# Substitutions in a minibinder against a DUF6221 family protein

The target is a DUF6221 family protein from Micromonospora haikouensis, or possibly one domain of it.

Target sequence: MTDDLAMWLDQQLENQRLKGETLKTMAYALPGEAARFLTQTGDFLIGDVYAKRRVLDDAAEYVRNGAEAATDGMAVRVREHLALAYAEQDGYREEWRPT

Starting design, an 86-residue minibinder: MSEEKKEVLLKQLRLLLRMAKNNNFDGAEEIEELIELVENSDDVEKILEKIAKVRKIFADSKSSKDKEMREFGLMMLRVKIEYLKE

Predicted starting complex, target first:
């Protein structure tokens, strides 16, 4: 269950990073204002992935350093909350939606 | 084909390759072959023919769990064709 969420979320984060990089590359072929918009949007998408990956890394380290089920539950909650950003993507499971 | 267009095309093809591998689309080997063709040739017509083959394989792929990313990849390949014709 948690392995499925973690794997699926990692796939969504990588897809978002790839979309951001693609937008920046498409900007090369466009005039100034359009190019600026695509570059800025691409940079945001990439930076957002970086930030979310740092949060996931910190949560994973917290679990490794803890010994209790409460620690494990927090890492699951972090994944569930971050996965909300991708709830409209294929493969999202409603059981992951936090309550 | 200008060196600028070649560089942009290669960057985008490498992104497409990563996308295909991340989503298990058919066509990763064909994308690798296309990258090599672009690196080693200035024959735009041959490159466009190979892009069309890759686009068809990508469109027909049934191995992906993420239909949206497949459609995004198809959009990217269409933009490439138009870019090269300019």
């Amino acid at each position: 269950m948690t392995d499925d969420l973690a794997m699926w979320l990692d796939q969504q984060l990588e897809n978002q990073r790839l979309k951001g990089e693609t937008l920046k590359t498409m900007a090369y072929a466009l005039p100034g204002e359009a190019a600026r918009f695509l570059t800025q949007t691409g940079d945001f998408l990439i930076g957002d992935v970086y930030a979310k990956r740092r949060v996931l890394d910190d949560a994973a380290e917290y679990v490794r350093n803890g010994a209790e089920a409460a620690t494990d539950g927090m890492a699951v909650r972090v994944r569930e909350h971050l996965a909300l950003a991708y709830a409209e993507q294929d493969g999202y499971r409603e059981e992951w939606r936090p309550t | 084909m200008s060196e600028e267009k070649k560089e942009v095309l290669l960057k985008q093809l490498r992104l497409l390759l990563r996308m295909a591998k991340n989503n298990n689309f058919d066509g990763a080997e064909e994308i690798e072959e296309l990258i090599e063709l672009v690196e080693n040739s200035d024959d735009v017509e041959k490159i466009l023919e190979k892009i069309a083959k890759v686009r068809k394989i990508f469109a027909d792929s049934k191995s992906s769990k993420d239909k949206e990313m497949r459609e995004f990849g198809l959009m990217m390949l269409r933009v490439k064709i138009e870019y090269l014709k300019e």

The site is a helical stretch of the target from Q11 to A29, together with loop residues Q89 and D90. The binder meets it with helices 1 and 4 and the loop preceding helix 4. All structures and binding effects here are computed, not measured, and may be mistaken. Each design modifies the running best and is compared with it; substitutions always refer to the binder.

## N23->L, K65->F, E68->Y and F72->L

Binder N23 hydrogen-bonds to target Q11 and N15, and E68 to target Q89. K65 grazes target D90, while F72 rests against target K19 and T22. Computed binding goes down, and no reliable pose emerges. Lost hydrogen bonds may contribute, but the substitutions cannot be judged separately.

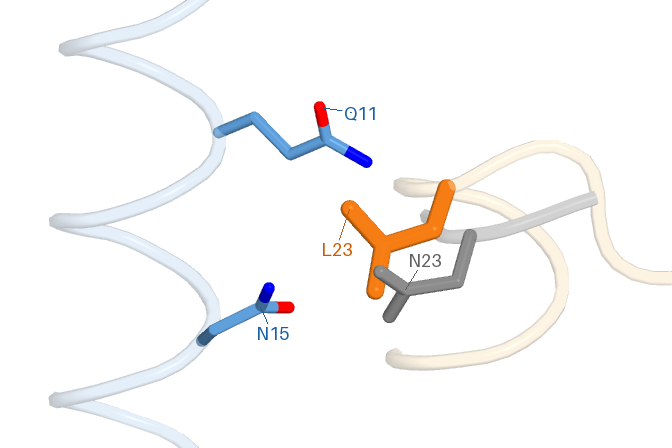
N23->L near target Q11 and N15, overlaid on the earlier pose, with the old side chain gray, the new one orange and target residues blue. Each close-up shows one of several predicted models, with close polar atoms joined by dashes; the description keeps to bonds found in a majority of the models.

## E68->Y

Here only the glutamate bonded to target Q89 changes. The substitution is predicted to be damaging, and is sufficient to leave the binder's placement uncertain. A bulky aromatic ring may fit poorly at this polar spot.

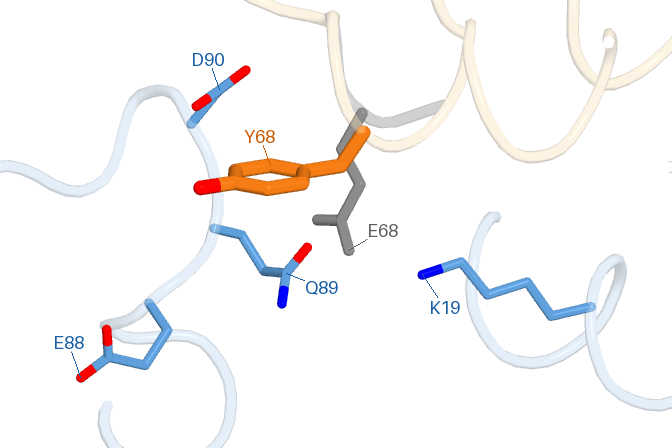
E68->Y beside target K19, E88, Q89 and D90.

## V8->A, L15->M, R18->L and K65->R

On helix 1, V8 touches target Y28, L15 touches target E21, and R18 lies against target L18, near the similarly charged R17. Loop residue K65 grazes target D90. The modelled interaction gets weaker. Without a dependable pose, no contact explains the loss.

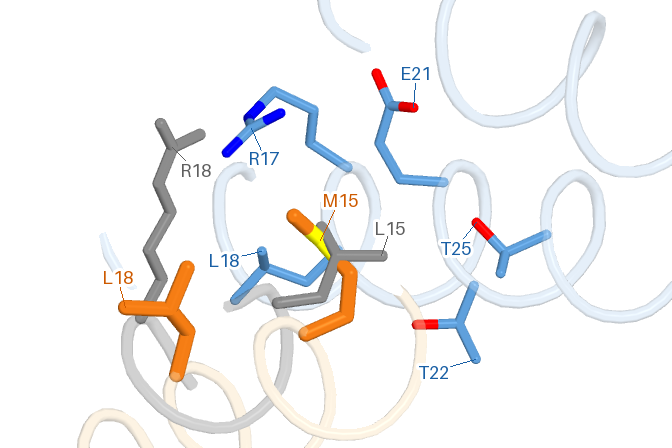
L15->M and R18->L with target R17, L18, E21, T22 and T25.

## M76->A

M76, on helix 4, presses against target T22. Computed binding goes up sharply, and this design becomes the running best. A76 touches target M26, binder M19 reaches target T22, and binder V79 reaches target M26. The like-charge contact between binder D66 and target D90 also disappears. Methionine probably held the helices apart, whereas alanine lets its neighbours settle onto the target.

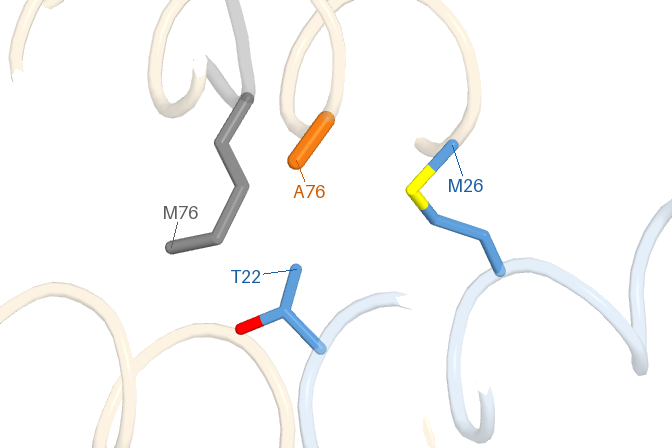
M76->A with target T22 and M26.

## R18->D, N22->K, E68->I and M75->I

Binder R18 adjoins target R17 and L18, while N22 hydrogen-bonds to target Q11 and N15 and touches E14. E68 now forms a salt bridge with target K19, and M75 contacts target M26. The combination is predicted to be severely damaging, with no trustworthy pose. Placing aspartate near target E14 could contribute, though no substitution is isolated.

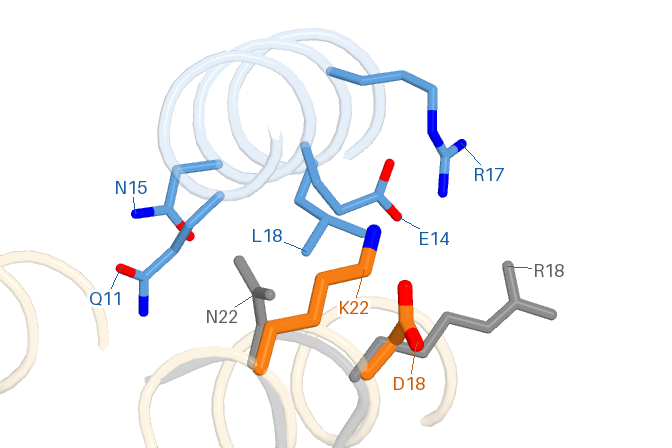
N22->K and R18->D overlaid on the earlier pose, near target Q11, E14, N15, R17 and L18.

## D66->N

Loop residue D66 only brushes target D90. Its replacement is predicted to be advantageous and is carried forward. The backbone of N66 hydrogen-bonds to target D90, and binder K80 gains a hydrogen bond and packing with target T25. Removing the negative charge while keeping the shape likely eases the loop's approach to the target's aspartate.

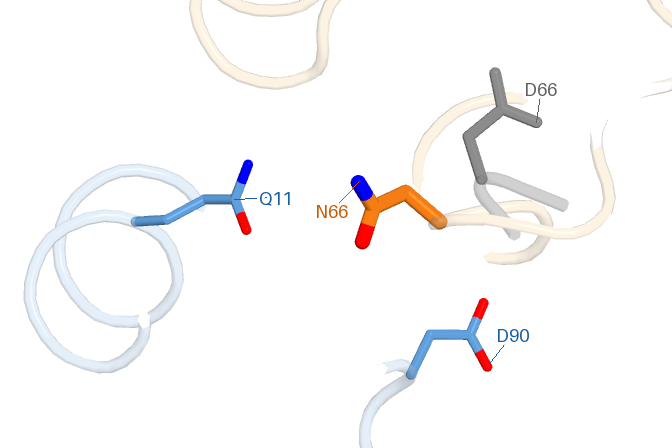
D66->N with target Q11 and D90.

## M19->Q, S64->D, K65->Q and V79->Y

Binder M19 contacts target L18 and T22, and V79 contacts target M26; S64 and K65 skim target D90. The modelled interaction gets much weaker. Q19 hydrogen-bonds to target T22, Y79 extends to target L30, and binder Y83 reaches target Y28. However, binder N22 loses its contacts with target E14 and the Q11 backbone, and K80 its bond to target T25. Tyrosine may tilt the binder, or the more negative loop may disfavor target D90.

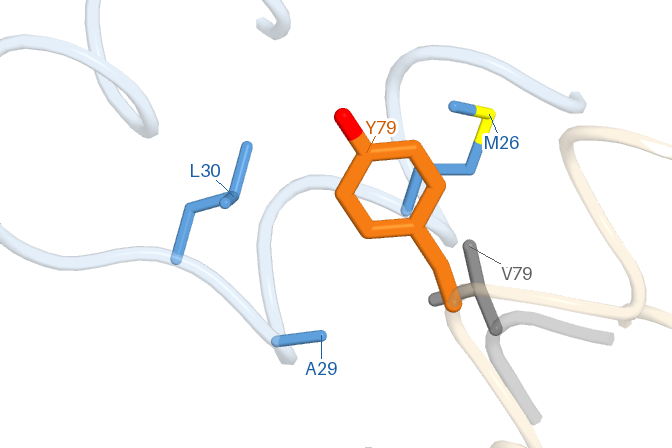
V79->Y with target M26, A29 and L30.

## M19->I, N22->L, V38->A and F72->L

Binder M19 lies against target L18 and T22, and N22 bonds to target Q11 and N15 beside E14. F72 covers target K19, T22 and L23, while V38, on helix 2, has no persistent target contact. Computed binding goes up, and all four substitutions enter the running best.

L22 keeps its backbone hydrogen bond to target Q11 and nestles against Q11, E14 and N15. I19 retains target L18, and L72 retains target K19 and T22. Binder Q12 shifts its hydrogen bond from target T25 to the M26 backbone, while K80 loses contacts with T25. Leucine can cover the carbon portions of polar side chains, which may help at position 22, but the gain belongs to the group.

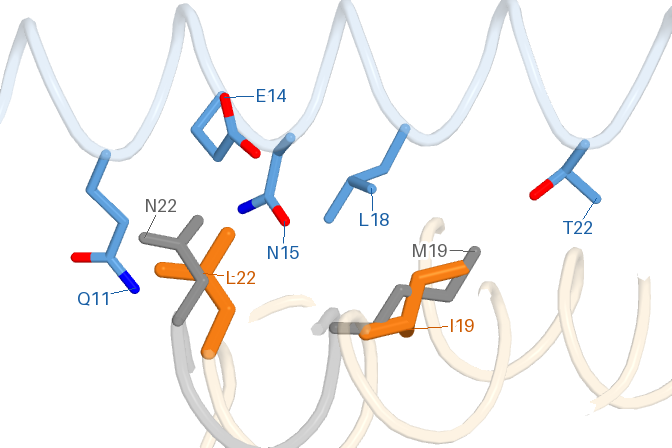
N22->L and M19->I with target Q11, E14, N15, L18 and T22.

## Q12->W

Binder Q12 touches target T25 and hydrogen-bonds to the backbone of target M26. Tryptophan here is predicted to be highly damaging. It still touches T25 but loses the hydrogen bond, suggesting that a large, rigid ring cannot replace a flexible amide in this position.

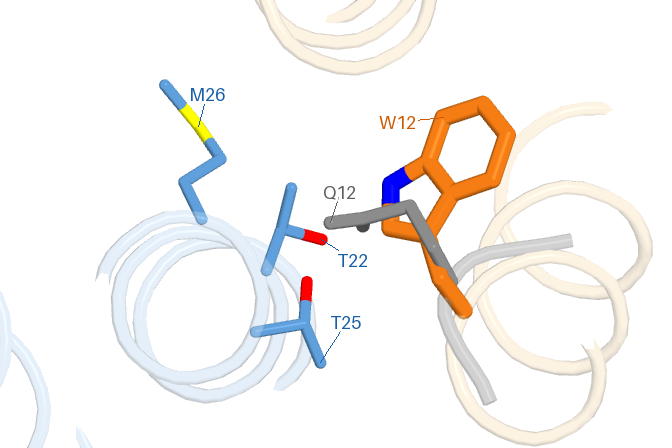
Q12->W with target T22, T25 and M26.

## L72->A

L72, on helix 4, sits against target K19 and T22. The modelled interaction gets weaker. A72 scarcely reaches T22, and binder Q12 loses its bond to the target M26 backbone. Alanine appears too short to fill this space.

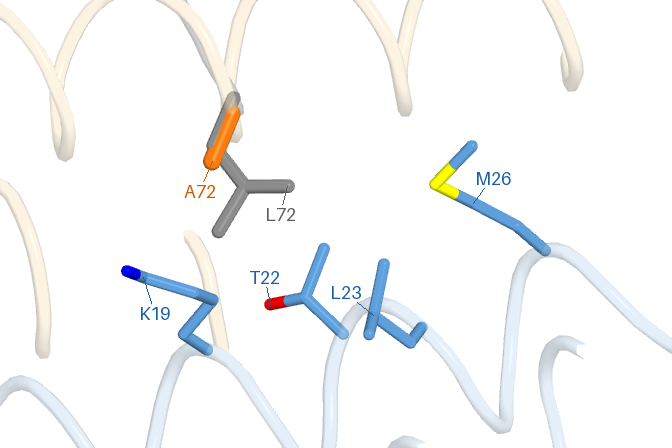
L72->A with target K19, T22, L23 and M26.

## K65->Y

Loop residue K65 now leans against target D90. The substitution is predicted to be tolerated, with little change, and the running best keeps lysine. Y65 makes the same contact, so positive charge seems unnecessary here.

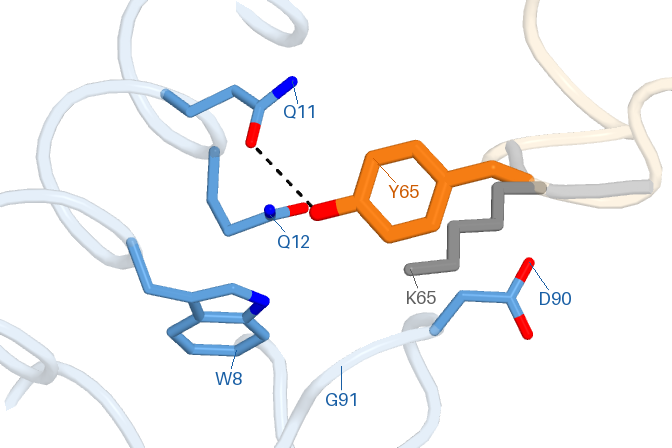
K65->Y with target W8, Q11, Q12, D90 and G91.

## E68->A

Binder E68 pairs its charge with target K19. Computed binding stays about level, and glutamate is retained. A68 has no lasting target contact, implying that the salt bridge contributes little, perhaps because water competes for both charges. The earlier damage from tyrosine therefore more likely reflects its bulk than the missing glutamate.

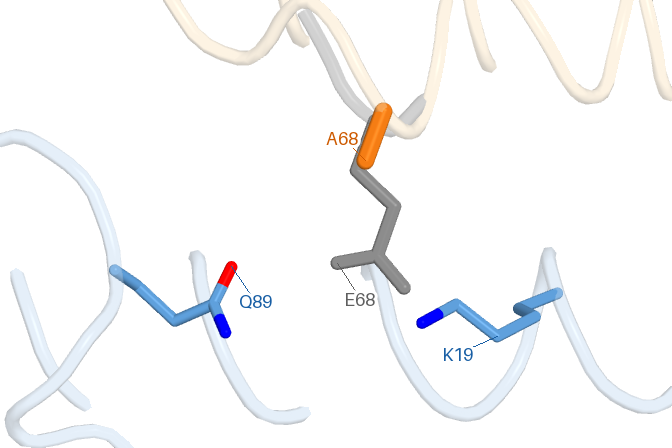
E68->A with target K19 and Q89.

## A76->M

Binder A76 touches target M26, and this substitution restores the starting residue. Computed binding goes down. M76 contacts both target T22 and M26, but binder Q12 moves its hydrogen bonding from the target M26 backbone to T25, and K80 loses a bond to the T25 backbone. The longer side chain again seems to disturb how the helices meet.

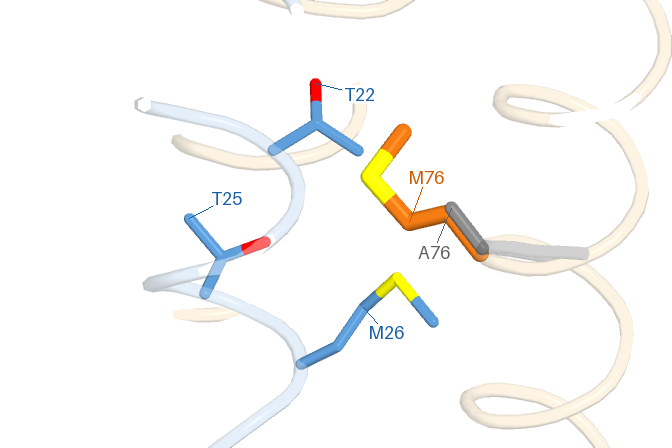
A76->M with target T22, T25 and M26.

## N23->Q

Binder N23 hydrogen-bonds to target N15, and glutamine lengthens it by one methylene. The modelled interaction gets far weaker. The hydrogen bond survives and binder V79 reaches target L30, but binder L22 loses its packing with target E14 and N15, and M69 with target N15. Keeping the bond with a longer side chain probably pushes these neighbours away.

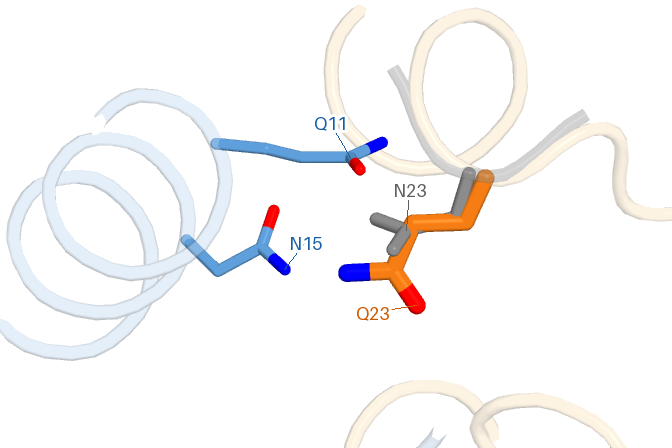
N23->Q with target Q11 and N15.

## I19->V, E68->D, A76->R and V79->L

Binder I19 contacts target L18, E68 pairs with target K19, A76 touches target M26, and V79 skims target M26 and A29. Computed binding goes down steeply, and the pose becomes unreliable. Arginine at 76 is a plausible cause, given the results with methionine, but it is not tested alone.

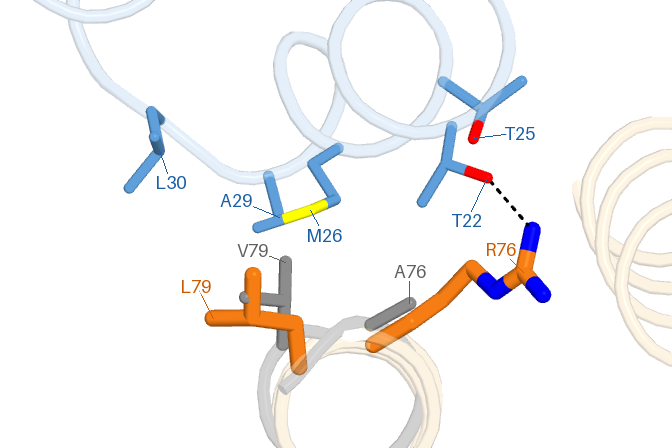
A76->R and V79->L with target T22, T25, M26, A29 and L30.

## N66->H, L72->R, M75->L and E86->Q

The binder's N66 backbone bonds to target D90, L72 contacts target K19 and T22, M75 contacts target M26, and terminal E86 grazes target A29. Together these substitutions are predicted to be very damaging, and the binder finds no convincing placement. Arginine at 72 could repel target K19, although the other substitutions may share responsibility.

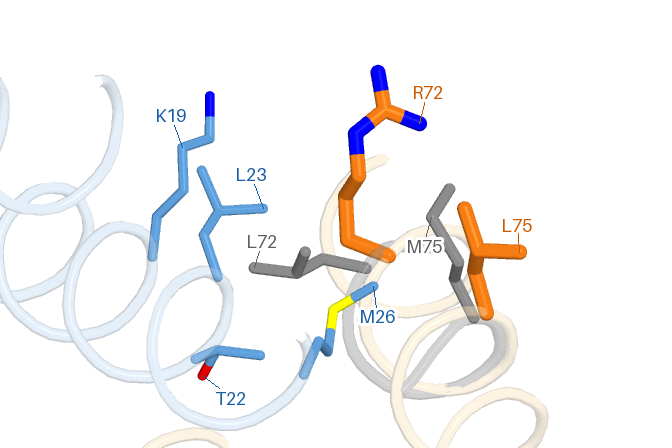
L72->R and M75->L overlaid on the earlier pose, near target K19, T22, L23 and M26.

## The resulting design and the target's preferences

The best design carries M19->I, N22->L, V38->A, D66->N, F72->L and M76->A. Its computed binding is far stronger than that of the start, and its interface is predicted with confidence.

Final sequence: MSEEKKEVLLKQLRLLLRIAKLNNFDGAEEIEELIELAENSDDVEKILEKIAKVRKIFADSKSSKNKEMRELGLMALRVKIEYLKE

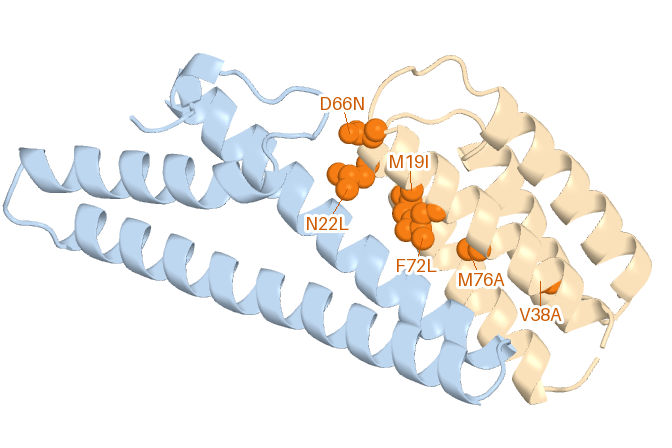
The final complex, with the target pale blue, the binder pale orange and side chains that differ from the start as orange spheres.

The predictions favor a close fit along the target's helix. On binder helix 1, they favor glutamine at 12 for the target M26 backbone and the short amide of asparagine at 23 for target N15. Isoleucine at 19 and leucine at 22 cover target L18 and the Q11, E14 and N15 patch, though they are supported only as part of a group. Binder V8, K11, L15 and R18 extend this face, without being tested individually.

On helix 4, the predictions favor alanine at 76 facing target M26, and a hydrophobic residue such as leucine at 72 against target K19 and T22. Binder M69, M75, K80 and Y83 supply the surrounding contacts. In the loop, neutral asparagine at 66 suits target D90. Position 65 accepts lysine or tyrosine, and 68 glutamate or alanine.

The predictions disfavor large rings at 12 and 68, a longer amide at 23, negative charge at 66, alanine at 72 and a long side chain at 76.